# Designing a minibinder for UPF0738 protein AN957_08970

The target is UPF0738 protein AN957_08970 from Bacillaceae.

Target sequence: MKKKIKIINAEWNKNEELVLHVEEGASILEMKPMGQMLVDSDQLAFIYVVDKDDEYTYISIPESTWPKLKNALENCTAIYITDQNEQLLLTDFHEELSYLIENIKGNSNYGEVMVEKVEALFV

Starting binder: MYYYFRYELKDGRLILNLIYPKGGKWKVLSLVVTPESTSEEEIEKIKEKALKFLKEVVDFLNQ

The two are predicted to dock like this:
Amino acid sequence: MKKKIKIINAEWNKNEELVLHVEEGASILEMKPMGQMLVDSDQLAFIYVVDKDDEYTYISIPESTWPKLKNALENCTAIYITDQNEQLLLTDFHEELSYLIENIKGNSNYGEVMVEKVEALFV
Amino acid sequence: MYYYFRYELKDGRLILNLIYPKGGKWKVLSLVVTPESTSEEEIEKIKEKALKFLKEVVDFLNQ
């Protein structure tokens, strides 16, 4: 069954790496990172795609976490998701997110709100 | 359901946008792919795969 899982919190670990917490009740066990990201202008979110049980799961990363994503990009730090039992490295995250951000800036196709928020934060 | 699919090749990257109406506004689901070459065959292959994938994602996320 395809799933959407929301990130509800972001924090730094002991190694100053970013850890994104999935919503309560969600499990990341046996997920495989796919290295693919999407822009979701409707939800004002970036989506990271993972594989679980031969189906895609969409990890929704909302604008509330974006200040920490900015810092992670600037410092080239690893980004993980966790359900408090398991931790998963999100491969290719920095490269994928950088491409998406660069293409949103000044691009009215993404809508006024998305563009304004990205430009204000990721400058 | 009515979708527009657009693409742009910029700085060696292919930006692929699925554009759809929701709540009286246009929404975008998009991804970026770095093609191995800028040949017409390679670009068309990526466009075809991306359109299929983005449609599946939009249909899922809006249900």

All structures and binding changes described here are computed predictions, not measurements.

## The edge strand and its neighbors

Problem 1. Binder L31, in strand 3, rests on target L38, while F60, in the binder's helix, lies against target K2, K3, K4 and Y58. What does L31M/F60A do?

Solution. Computed binding goes up, and this variant becomes the parent sequence, the base for further replacements until another outranks it. M31 keeps target L38 and adds Q36, while A60 still meets target K3 and Y58. Binder R13 gains a hydrogen bond to target Y99, and binder L61 reaches target I47. Methionine's flexible reach may help, but neither replacement can be credited alone.

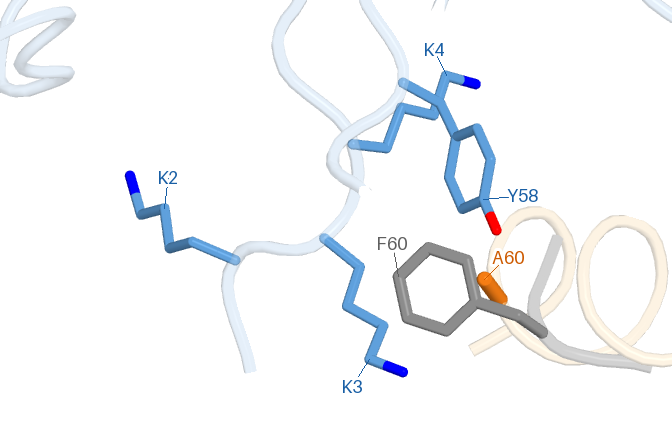
F60A beside target K2, K3, K4 and Y58, with the old side chain gray, the new one orange and target residues blue. The close-ups each come from a single predicted structure, whose polar contacts are dashed; only those that persist from model to model count as bonds in the text.

Problem 2. Binder R13 forms a salt bridge with target E95 and a hydrogen bond with Y99. Binder M31 touches target Q36 and L38. How does R13M/M31T fare?

Solution. It ranks far worse. M13 stays against target Y99 but makes neither polar interaction. T31 hydrogen-bonds to the backbone of target M37 and loses Q36. The new bond probably cannot repay the lost charge pairing and reach.

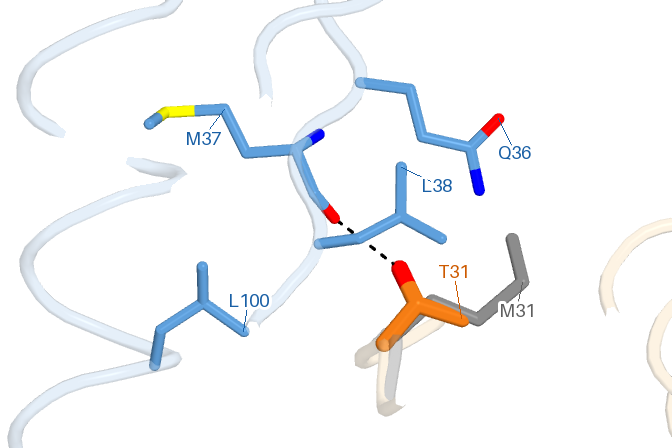
M31T with target Q36, M37, L38 and L100.

Problem 3. Binder V28 bonds through its backbone to target S41 and leans on Y110. Binder Q63 only grazes target M1. What follows from V28S/Q63F?

Solution. Predicted affinity falls. S28 keeps the backbone pairing and bonds to the backbone of target N109, but leaves Y110. F63 finds no lasting partner. Losing nonpolar contact with the tyrosine ring is a plausible cost.

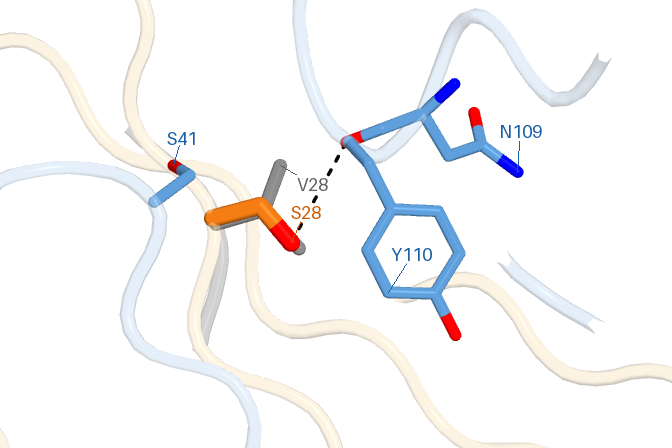
V28S with target S41, N109 and Y110.

Problem 4. Binder I15, in strand 2, touches target N103, and binder V28 meets target S41 and Y110. What is the effect of I15T/V28H?

Solution. The variant is less likely to bind, by the model. T15 hydrogen-bonds to target N103 and touches Y110, while H28 trades target Y110 for a bond to the N109 backbone. Binder S30 also loses its hydrogen bond to Y110. The added polar contacts seem a poor substitute for the original arrangement around this ring.

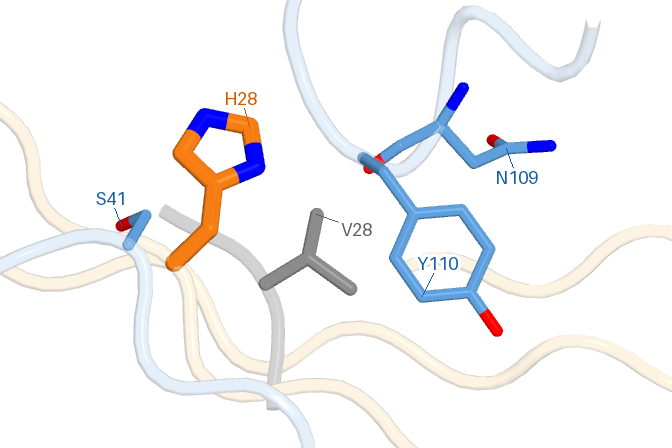
V28H with target S41, N109 and Y110.

Problem 5. Binder K22 forms a salt bridge with target D42. Binder S30 pairs with the backbone of target V39 and hydrogen-bonds to Y110. What happens with K22L/S30V?

Solution. The variant ranks far worse, and the model cannot place it reliably, so its contacts are unknown. Leucine lacks the charge for the salt bridge, and valine puts a bulkier, nonpolar group where the hydroxyl sits. Either could be responsible.

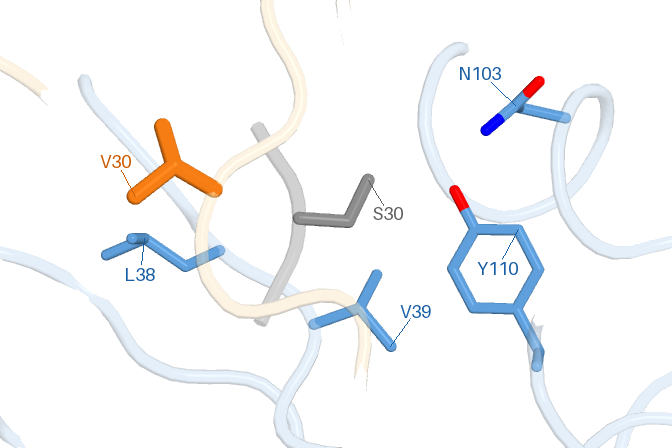
S30V laid onto the parent sequence's pose, with target L38, V39, N103 and Y110.

## The helix face and the strands beside it

Problem 6. Binder I15 contacts target N103, and V57 in the binder's helix sits on target L38 and Y58. How does I15L/V57H compare?

Solution. Computed binding drops sharply. L15 retains target N103, and H57 keeps both partners while adding a hydrogen bond to target Y58. The contacts do not explain the drop, though a larger, polar ring may suit this hydrophobic patch poorly.

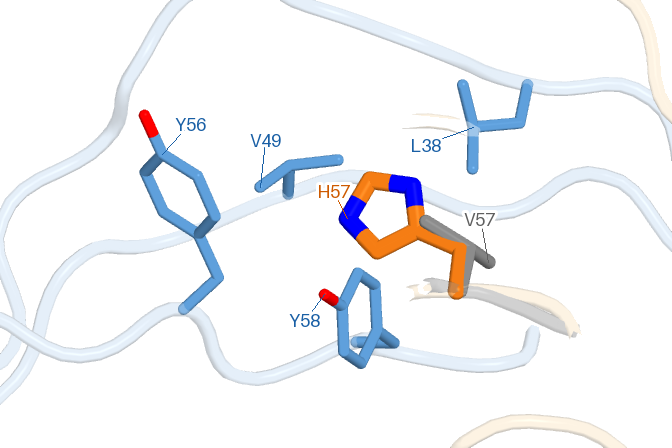
V57H with target L38, V49, Y56 and Y58.

Problem 7. Binder Y20 only brushes target D40 and D42, and binder L54 has marginal contact with target L38. What does Y20N/L54F do?

Solution. It ranks far worse, with no dependable bound arrangement. Such faint contacts offer little explanation. These residues may instead support the binder's own fold, which a smaller strand residue or a bulkier helix residue could disturb.

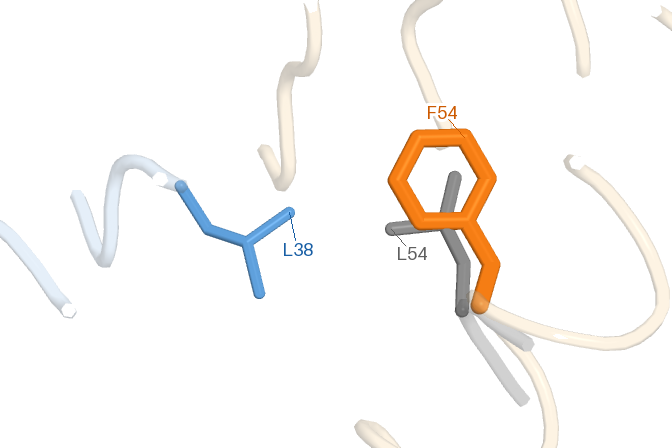
L54F near target L38.

Problem 8. Binder R13 engages target E95 and Y99, while binder F53 lies across target L38, Y56 and Y58. What comes of R13E/F53L?

Solution. The pair is predicted to destabilize the complex greatly. E13 still bonds to target Y99, but loses the salt bridge and brings a like charge toward E95. L53 retains only target Y56. Charge repulsion and loss of the broad aromatic surface may both contribute.

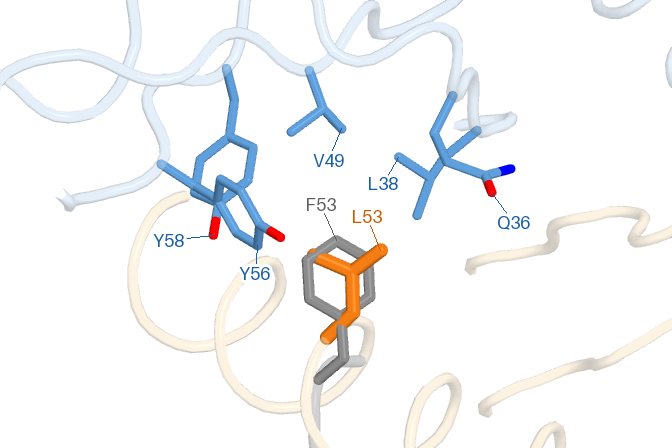
F53L with target Q36, L38, V49, Y56 and Y58.

Problem 9. Binder I15 meets target N103, and binder L61, late in the helix, touches target K4 and I47. Where does I15M/L61V rank?

Solution. It ranks worse than the parent sequence. M15 keeps target N103, but V61 no longer reaches target I47, and binder L29 loses target L38. The shorter valine may leave this nonpolar surface less well covered.

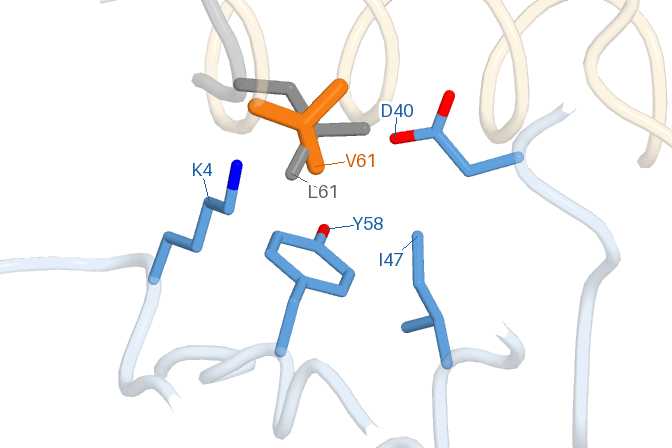
L61V with target K4, D40, I47 and Y58.

## Around target Y99, N109 and Y110

Problem 10. Binder R13 interacts with target E95 and Y99, and binder V28 with target S41 and Y110. What does R13Y/V28M change?

Solution. Predicted affinity falls steeply. M28 preserves valine's contacts and adds target N109. Y13 rests on target Y99 without the salt bridge or hydrogen bond. Every variant that removes R13 fares badly, which suggests its charge matters, although each also carries another replacement.

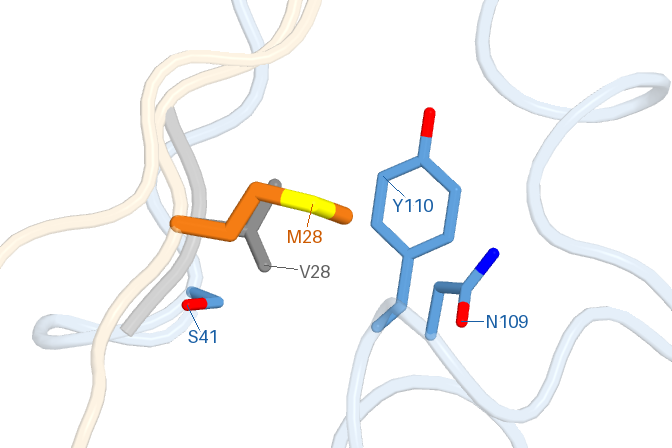
V28M with target S41, N109 and Y110.

Problem 11. Binder R6, in strand 1, skims target N109, and binder F53 covers target L38, Y56 and Y58. How does R6H/F53Y fare?

Solution. By the model, it is less likely to bind. H6 remains peripheral. Y53 hydrogen-bonds to target Q36 and keeps Y56, but leaves L38 and Y58, while binder M31 loses target Q36. Satisfying the new hydroxyl may draw the ring out of its hydrophobic seat.

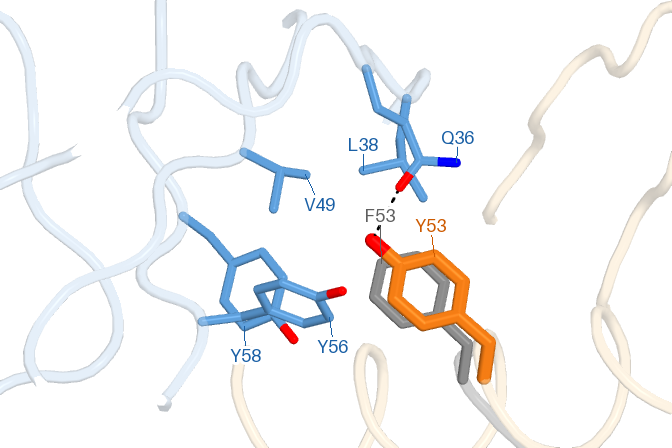
F53Y with target Q36, L38, V49, Y56 and Y58.

Problem 12. Binder R6 lies just within reach of target N109, and binder I19, in strand 2, has no consistent target partner. What is the result of R6K/I19F?

Solution. The variant ranks better and becomes the parent sequence. K6 still only skims target N109, whereas F19 now rests against it. The larger ring plausibly fills space that isoleucine cannot, though a contribution from K6 is not excluded.

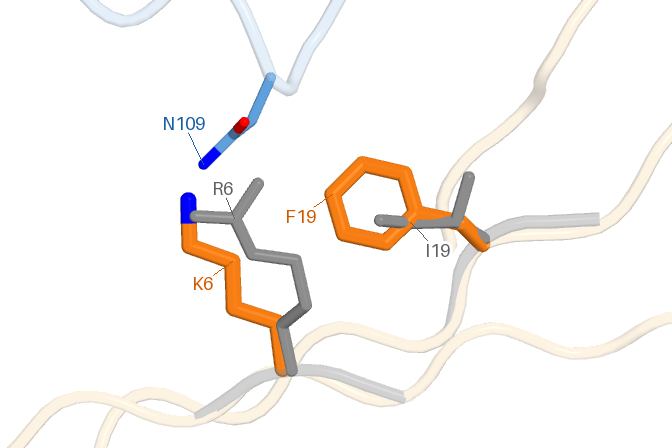
R6K and I19F near target N109.

## Strand 3, the loops and the helix

Problem 13. Binder Y20 lightly contacts target D40 and D42, and binder L29 lies against target D40. What happens with Y20R/L29D?

Solution. The variant ranks far worse, and no reliable complex emerges. D29 would put a negative charge beside target D40, so repulsion is a reasonable guess. Both variants lacking binder Y20 lose a dependable placement, so the tyrosine may matter too.

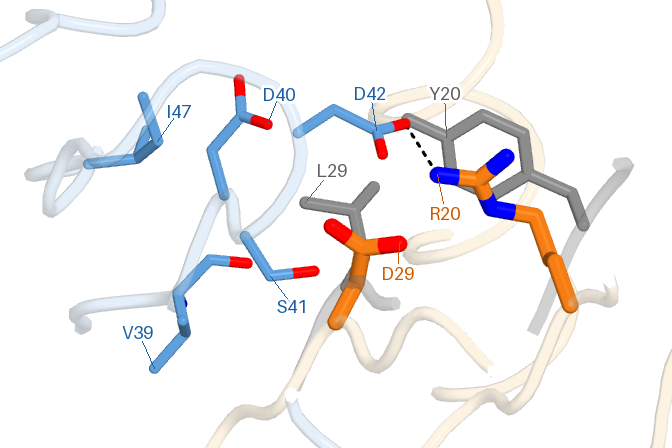
L29D and Y20R with target V39, D40, S41, D42 and I47.

Problem 14. Binder V32 bonds through its backbone to target Q36 and touches Y99. Binder V57 sits on target L38 and Y58. What does V32L/V57N do?

Solution. Computed binding goes down by a large margin. L32 keeps its contacts and adds target L100, but N57 loses target L38, and binder A60 loses target Y58. As with histidine, a polar side chain at binder position 57 is the likelier cause.

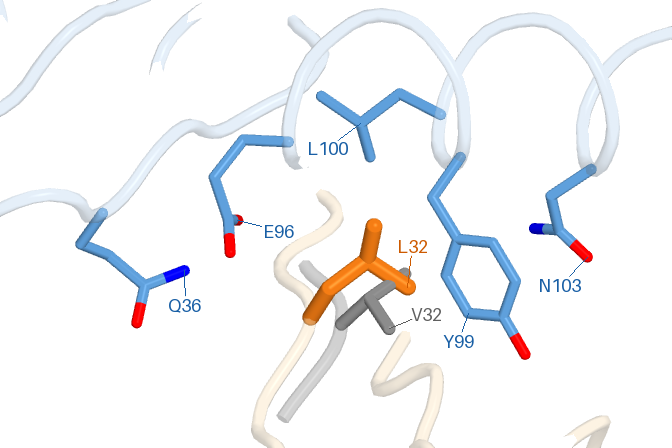
V32L with target Q36, E96, Y99, L100 and N103.

Problem 15. Binder D11 lies in a loop without a regular target contact, and binder V32 meets target Q36 and Y99. How does D11N/V32E compare?

Solution. It is predicted to stabilize the complex and is carried forward as the parent sequence. N11 stays clear of the target, while E32 keeps valine's contacts and adds target L100. Binder R13 gains a salt bridge with target E96 and loses its hydrogen bond to Y99. The benefit may be indirect, through that arginine, and cannot be assigned to either replacement.

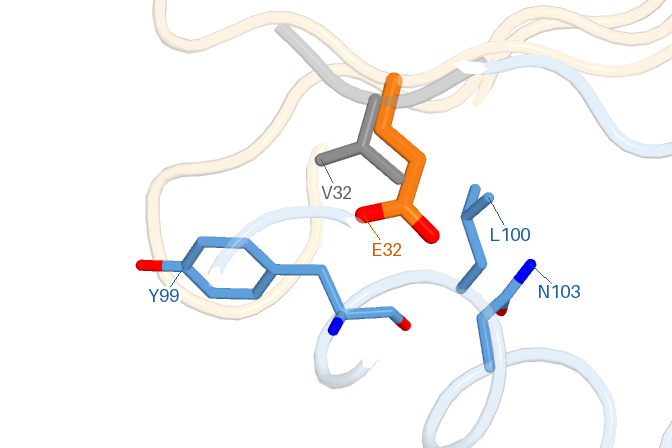
V32E with target Y99, L100 and N103.

Problem 16. Neither binder G23, in a loop, nor binder D59, in the helix, keeps contact with the target. What follows from G23D/D59K?

Solution. Predicted affinity is about unchanged, and the parent sequence stays. Neither new side chain engages the target, which probably explains why the altered charges matter so little.

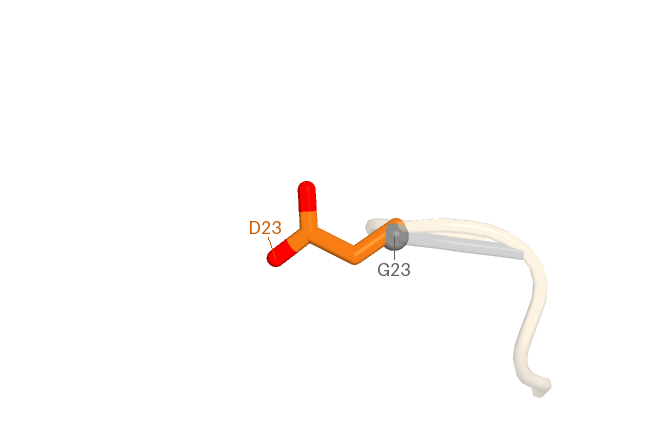
G23D, with no target residue close enough to draw.

Problem 17. Binder K27 forms a salt bridge with target D42, and binder F53 spans target L38, Y56 and Y58. What is the effect of K27R/F53I?

Solution. The model makes this variant far less likely to bind. Both new residues keep the same partners, so their own contacts do not explain it. Further along the helix, binder A60 loses target Y58 and binder L61 loses target I47, while binder L54 and E56 gain contacts. Exchanging a flat ring for a branched side chain may seat the helix differently.

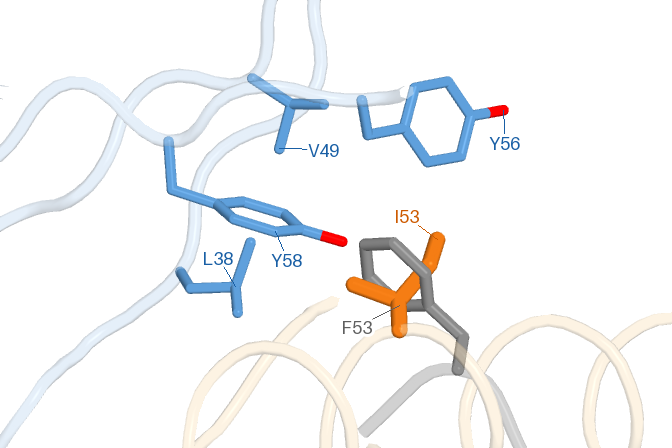
F53I with target L38, V49, Y56 and Y58.

Problem 18. Binder L9, in strand 1, has no lasting target contact. Binder E32 touches target Y99 and L100 and bonds through its backbone to Q36. Where does L9I/E32A rank?

Solution. It ranks about level and is not carried forward. I9 remains off the interface, and A32 loses target L100 but keeps Y99 and the backbone bond. Glutamate's charge and length therefore appear dispensable, although new contacts elsewhere, such as binder I15 with target Y99, may compensate.

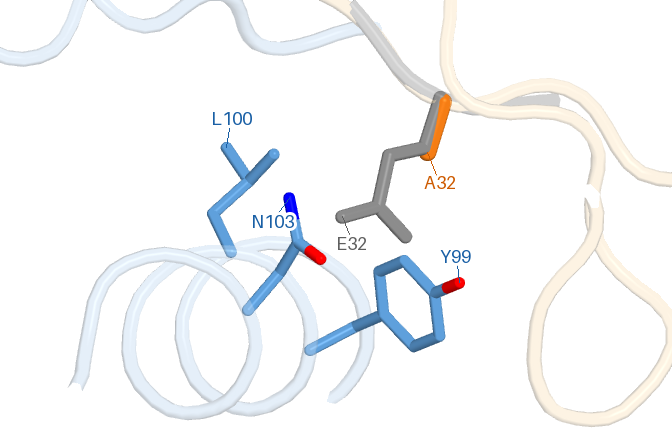
E32A with target Y99, L100 and N103.

## The whole interface

The best design is the variant from Problem 15. It carries R6K/D11N/I19F/L31M/V32E/F60A, ranks far better than the start, and has a confidently predicted interface.

Final binder: MYYYFKYELKNGRLILNLFYPKGGKWKVLSMEVTPESTSEEEIEKIKEKALKFLKEVVDALNQ

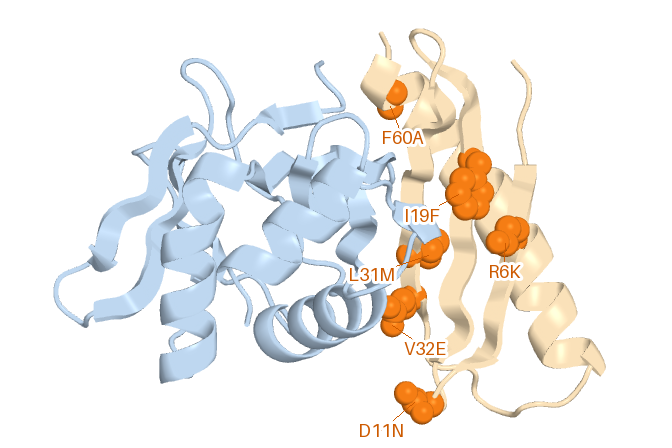
The final complex, with the target pale blue, the binder pale orange and side chains that differ from the start as orange spheres.

The predictions favor a binder whose strand 3 bonds through its backbone to target S41, V39 and Q36. Along that strand they favor nonpolar V28 and small, hydroxyl-bearing S30 against target Y110, with hydrophobic L29 and M31 over target L38. Binder position 32 appears tolerant. On strand 2, the favored design sets I15 against target N103, N17 against target Y110 and aromatic F19 against target N109.

Positive binder residues suit the target's acidic patches in these models: R13 near target E95 and E96, and K22 and K27 beside target D42. On the binder's helix, the predictions favor phenylalanine at 53 and compact, nonpolar valine at 57 over target L38 and Y58, plus leucine at 61 to reach target I47. Alanine suffices at 60.

They disfavor removing binder R13, Y20 or F53, placing polar side chains at 28 or 57, and putting an acid at 29. Because the replacements come in pairs, these preferences are inferences. Across the variants, a new hydrogen bond seldom makes up in predicted binding for a lost hydrophobic fit.